User: The target is a phosphatase from Actinomycetes. Its sequence: MIRSAILFDLDGTLVDSYADAEDCWGEWARSVGVGEEFDLARFYGQKRSDIVRTMLPHLSEQEILDHAERVRLAERARVAKVVALPGAAEVLAALPRHRWGIVTSNDTEVAEARLRSAGLPVPDVLVSADDVGQPKPHPEGFLLAAQKIGVDPATAVGIDDSPMGVAAAMAAGMTTIAVRFRTHDDNALREAHAVADGVGSLTFQVLPDGISLKIPGAEL

The starting design is a 67-residue minibinder: MPRRGVSEKAFRRGAESLIEDMLALIEFLKERIKGSGSDEEVARHFRLLILGLKILLESFYDMFFRP

Predicted structure:
Amino acid sequence: MIRSAILFDLDGTLVDSYADAEDCWGEWARSVGVGEEFDLARFYGQKRSDIVRTMLPHLSEQEILDHAERVRLAERARVAKVVALPGAAEVLAALPRHRWGIVTSNDTEVAEARLRSAGLPVPDVLVSADDVGQPKPHPEGFLLAAQKIGVDPATAVGIDDSPMGVAAAMAAGMTTIAVRFRTHDDNALREAHAVADGVGSLTFQVLPDGISLKIPGAEL
Amino acid sequence: MPRRGVSEKAFRRGAESLIEDMLALIEFLKERIKGSGSDEEVARHFRLLILGLKILLESFYDMFFRP
């Protein structure tokens, strides 16, 4: 099947940022006295403010937002452990710049810092939490990215490791590939058109009018 | 019942956020369903709505009810 563009999630799809995120949240949790209770694995993928609200439920909304901003700044600064996932650099290097972009639940600054630390290019089309009003599983981010690339979403591919991202790409009308990262339940990813071990498992051919994509053991 | 340690105020704020996210997704897919030209297309959009709502509800459950 020939596709017009590929839209990638960032964290858990192109980069492994978990170790730095775990360090940032662990340090925060200890600083506010909940270090023994805190487990990032329980909250991974949640909004920073929702995590703070859950862990420090007595705070005012402004205090919750202030804590969330502290963690955001820590994550922006703490990227030394961020690495490209297997095959990510090769896949991006092989794609024409105008045929791919990123749709991330992170803000632009954290996303760019993580891309740079992983040695991955910042794409021409990077749609972040800063660019949308509705987070995943709402399709707004994927729809905006397709618009910016200049393609019909129905002809694009969305790639994400999370159930929220898979739902968002599917709701955008995209062919959706789930990639495995950490211990996400495979049942939660089964609604995707295909499930792969990672972006490095994808085989594609760049053609004049698009990208032909194959996944081992799956038909697209 | 929220898990032990979650204040009534934190639960309320989380529930309000959940409701807003669910309403936004419902609004989007409702318009897709209204614009559909076939029963198959309607069924597909409705399935996607159910999937998105299920994911939002499970995330909320994990945050506020799981130990």

Where does it sit?

Reply: Its two helices span target patches around R42–E61, Q134–L143 and P163–A171, also reaching E191. All structures and binding changes here are computed, with no confirmation by measurement. Each step mutates the template, meaning the best binder so far.

User: What does A10V/D21E do?

Reply: Predicted affinity is about unchanged. In helix 1, V10 keeps alanine's contact with target P57 but loses R53, while E21, like the aspartate, only grazes the target.

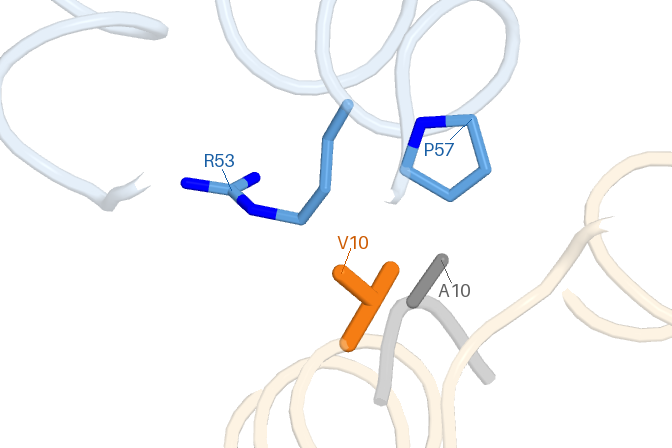
A10V beside target R53 and P57, with the old side chain gray, the new one orange and target residues blue. In every panel, a dashed line is a polar contact in that particular model; the text follows the consensus of the predictions, so the two can differ.

User: And R47N/M63Y?

Reply: It ranks far lower. In helix 2, R47 pairs with target E191, and M63 rests against target F43, Q46, D50 and T54. Asparagine lacks the charge and tyrosine may be too bulky, but the variant cannot be placed reliably, so its contacts are unknown.

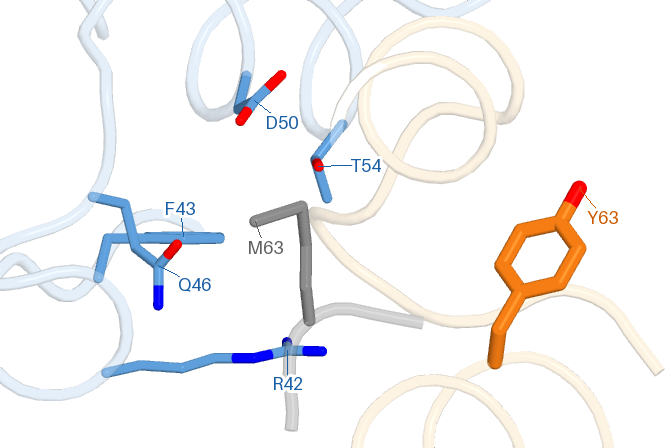
M63Y, overlaid on the template's pose, near target R42, F43, Q46, D50 and T54.

User: What about R13L/A24S?

Reply: This is expected to hurt. In helix 1, L13 still touches target R53 but gives up arginine's salt bridge to E61. S24 hydrogen-bonds to target Q134, which alanine simply leans on, apparently without rescuing the pair.

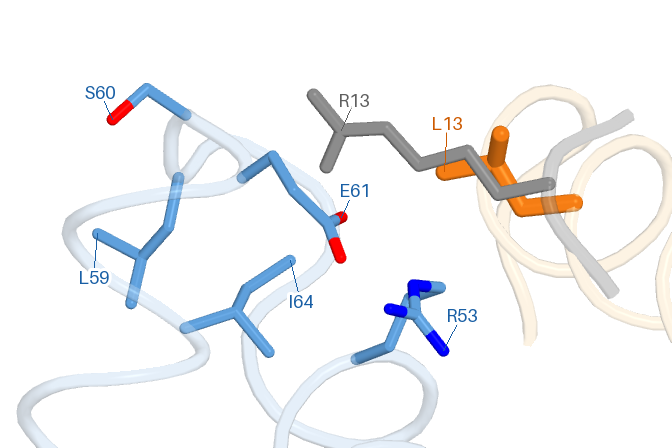
R13L near target R53, E61 and I64.

User: How does R3K/F64Y fare?

Reply: It ranks about level. Loop residue K3 stops packing against target R42 but stays near its like charge. In helix 2, either aromatic ring at 64 only brushes target T54.

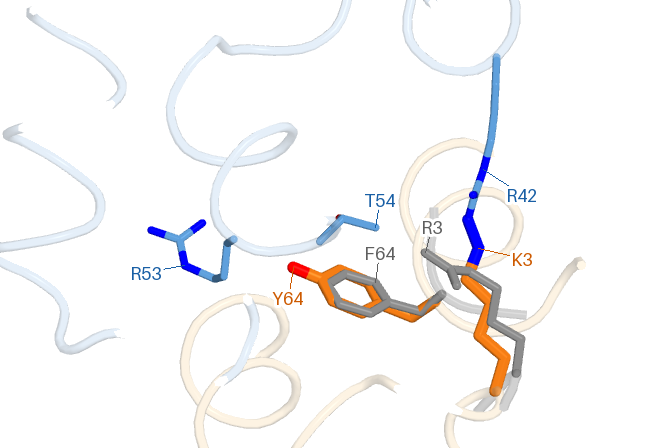
R3K/F64Y with target R42, R53 and T54.

User: And R3A/A24R?

Reply: Predicted affinity decreases. A3 loses target R42, R24 touches target Q134 just as alanine does, and binder M63 loses target T54. The lost packing may outweigh any relief from charge repulsion.

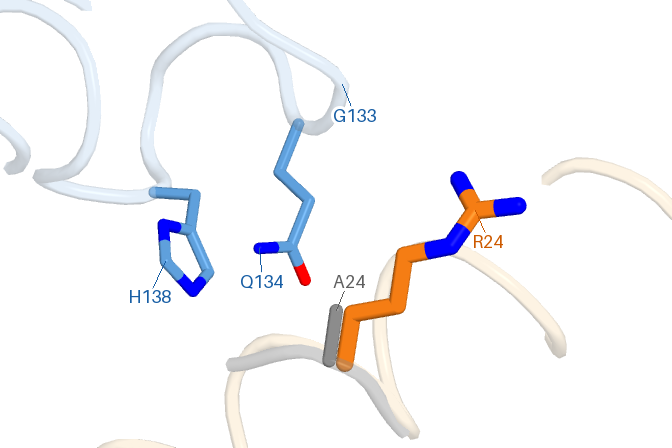
A24R beside target G133, Q134 and H138.

User: What happens with R13S/A24V?

Reply: Predicted affinity is far lower. S13 retains target R53 but not E61, and V24 stays against target Q134. Losing arginine's reach and charge is a plausible cause, though valine may contribute.

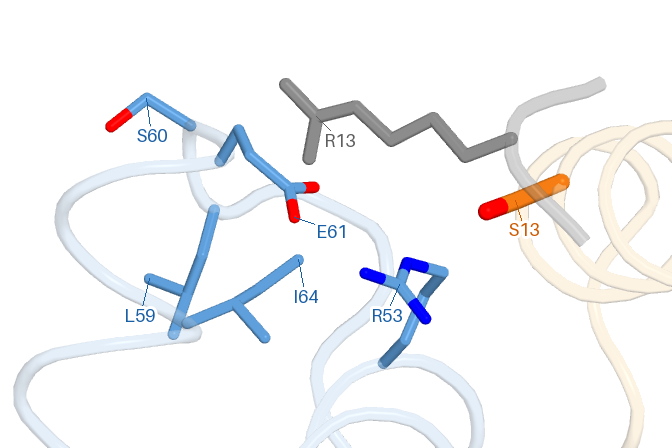
R13S near target R53, E61 and I64.

User: And S17H/L25Q?

Reply: This helix 1 pair ranks lower. Position 17 makes only marginal contact either way. Q25 keeps leucine's contact with target P137 and adds hydrogen bonds to the P137 and H138 backbone, which may not repay the cost of taking an amide out of water.

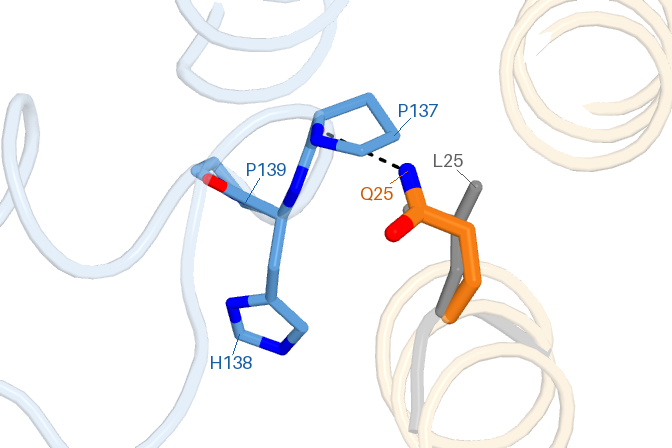
L25Q against target P137, H138 and P139.

User: What does I55A/M63I do?

Reply: Predicted affinity increases, and this becomes the template. In helix 2, A55 still reaches target P163 and M164. I63 keeps target F43 and Q46 but drops D50, T54 and a backbone hydrogen bond to R42. Binder K9, A10 and L56 gain contacts with target P57, T54 and M164 respectively, while binder S7 leaves P57. More compact side chains may let the helices settle better, but neither mutation is tested alone.

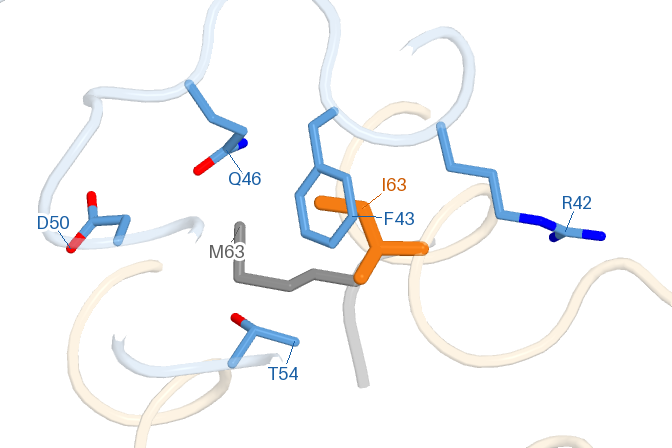
M63I among target R42, F43, Q46, D50 and T54.

User: What about R13L/R66K?

Reply: The ranking holds about steady. L13 keeps target R53 and trades the E61 salt bridge for packing against P57, so that bridge seems replaceable here. Loop position 66 hydrogen-bonds to target R42 through its backbone with either side chain.

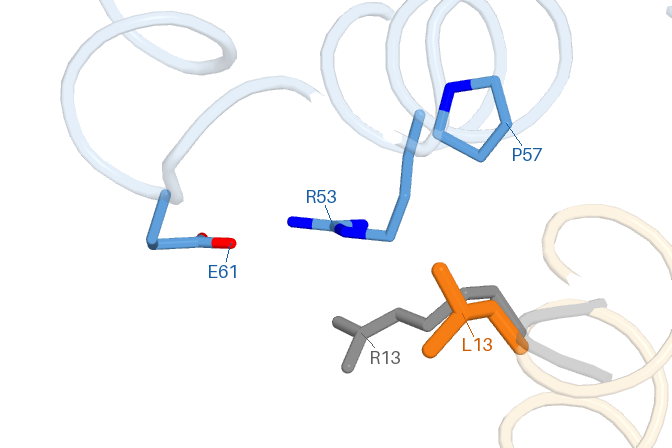
R13L with target R53, P57 and E61.

User: And K9L/F28H?

Reply: Little change is expected. In helix 1, L9 keeps target P57 but loses H58, while H28 keeps target H138 and P139 but loses L143. Histidine's flat ring may stand in for phenylalanine's.

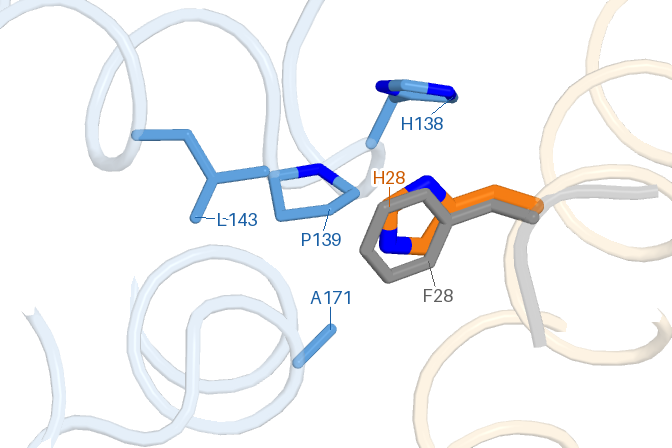
F28H beside target H138, P139 and L143.

User: How does K9Y/A55E fare?

Reply: It is expected to hurt. Y9 leaves target P57 and H58, and neighbouring binder A10 loses target T54 and P57. E55 keeps target P163 but loses M164; a carboxylate probably suits that nonpolar patch poorly.

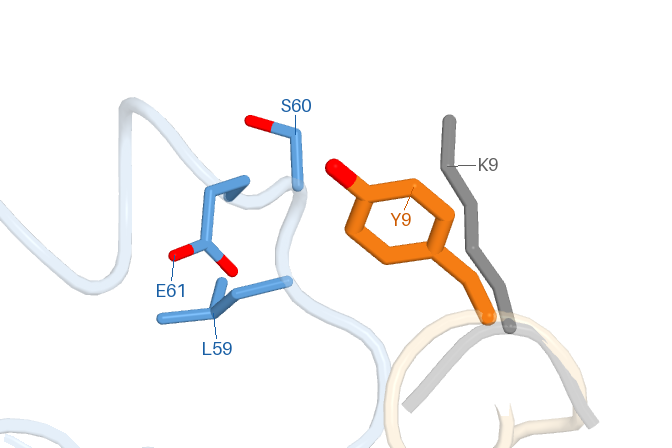
K9Y near target L59, S60 and E61, with the old binder overlaid on the new pose.

User: And K54A/A55I?

Reply: Predicted affinity is lower. In helix 2, A54 loses only lysine's faint touch on target N187. Restored I55 adds target A188 to P163 and M164, but binder K9, A10 and L25 each lose packing. This fits a preference for a small residue at 55, although K54A could matter too.

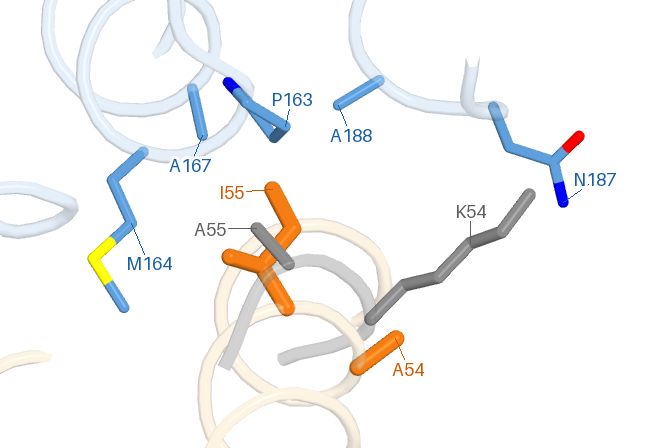
K54A/A55I near target P163, M164, N187 and A188.

User: What does R13K/F28Q do?

Reply: Predicted affinity decreases sharply. K13 stays on target R53 but misses E61 despite its positive charge. Q28 holds target H138 and P139 and loses L143, just as histidine does, so the missing ring, the lost salt bridge or both may be responsible.

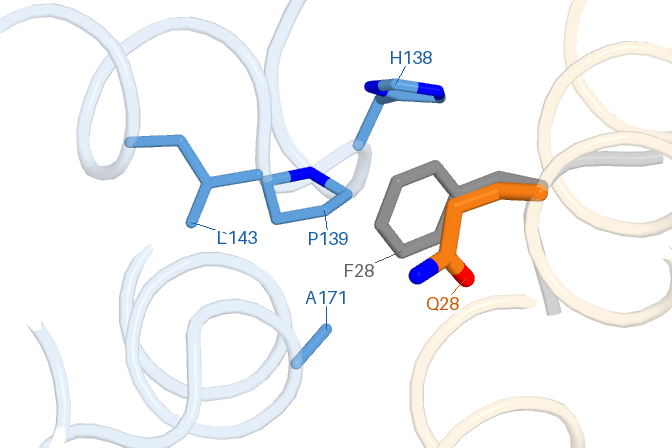
F28Q beside target H138, P139 and L143.

User: And R13E/L56Y?

Reply: This step ranks much lower. E13 forms a salt bridge with target R53 but now faces a like charge in E61. In helix 2, Y56 keeps target P137 and loses M164, perhaps because its ring fits less well than leucine.

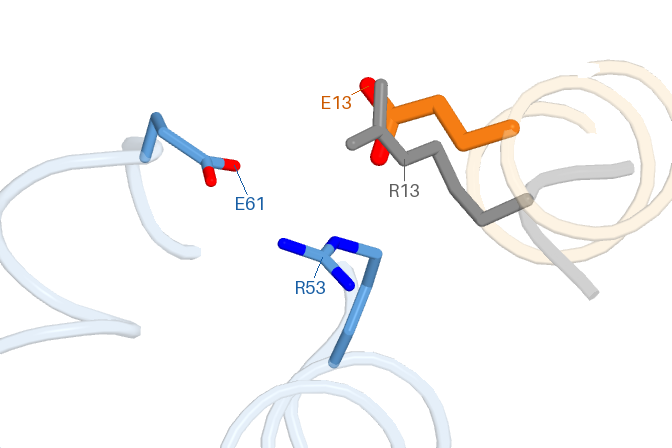
R13E with target R53 and E61.

User: What about K9Y/L51Q?

Reply: The pair is expected to hurt. Y9 exchanges target P57 and H58 for E61. In helix 2, Q51 retains target A167 and E191 but loses M170, whose nonpolar side chain likely prefers leucine.

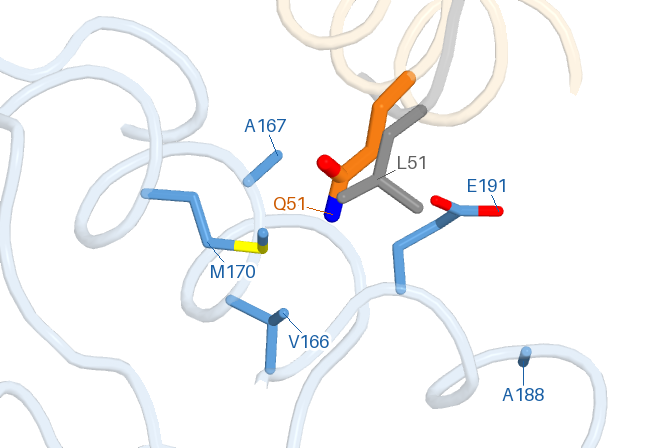
L51Q near target A167, M170 and E191.

User: And S17K/S59Q?

Reply: Predicted affinity is higher, so both mutations enter the template. K17 forms a salt bridge with target D50, which serine scarcely reaches. In helix 2, Q59 keeps serine's hydrogen bond to target Q46, adds others to the R42 and Y44 backbone, and lies against Y44, Q46 and M164, while binder I63 loses Q46. Both longer side chains seem to close gaps, though their contributions cannot be separated.

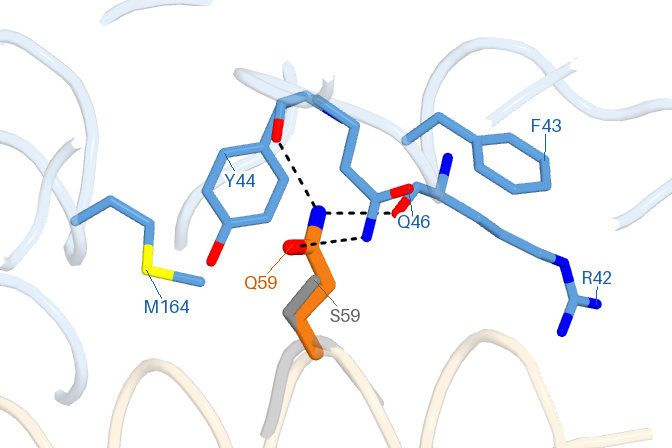
S59Q among target R42, Y44, Q46 and M164.

User: Which design is best overall?

Reply: The one carrying S17K/I55A/S59Q/M63I, whose predicted affinity is far higher than the starting design's: MPRRGVSEKAFRRGAEKLIEDMLALIEFLKERIKGSGSDEEVARHFRLLILGLKALLEQFYDIFFRP

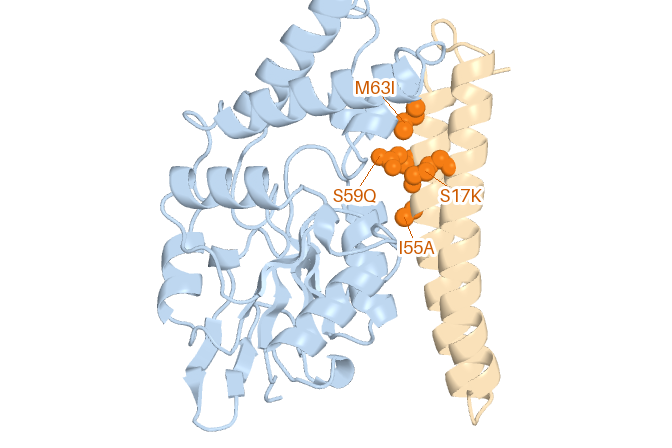
The final complex, with the target pale blue, the binder pale orange and side chains changed from the start as orange spheres.

User: What does this target want from a binder?

Reply: The predictions favor nonpolar packing plus polar side chains long enough to reach their partners, though paired mutations make each preference an inference.

On helix 1, that means lysine at 17 for target D50, leucine at 25 for target P137, and a ring at 28 for target H138 and P139. Arginine is favored at 13, where it ends up against target R53 and hydrogen-bonded to the P57 backbone rather than paired with E61; leucine is tolerated in one setting.

On helix 2, they favor arginine at 47 for target E191, leucines at 48 and 51 for target M170, and a small 55 and leucine at 56 around target M164. Glutamine at 59 reaches the target backbone near Y44, and isoleucine at 63 meets target F43.

They disfavor variants with tyrosine at binder positions 9, 56 or 63, glutamine at 25, 28 or 51, bulk or charge at 55, or serine, lysine or glutamate at 13. Every variant replacing binder A24 or R47 also ranks lower.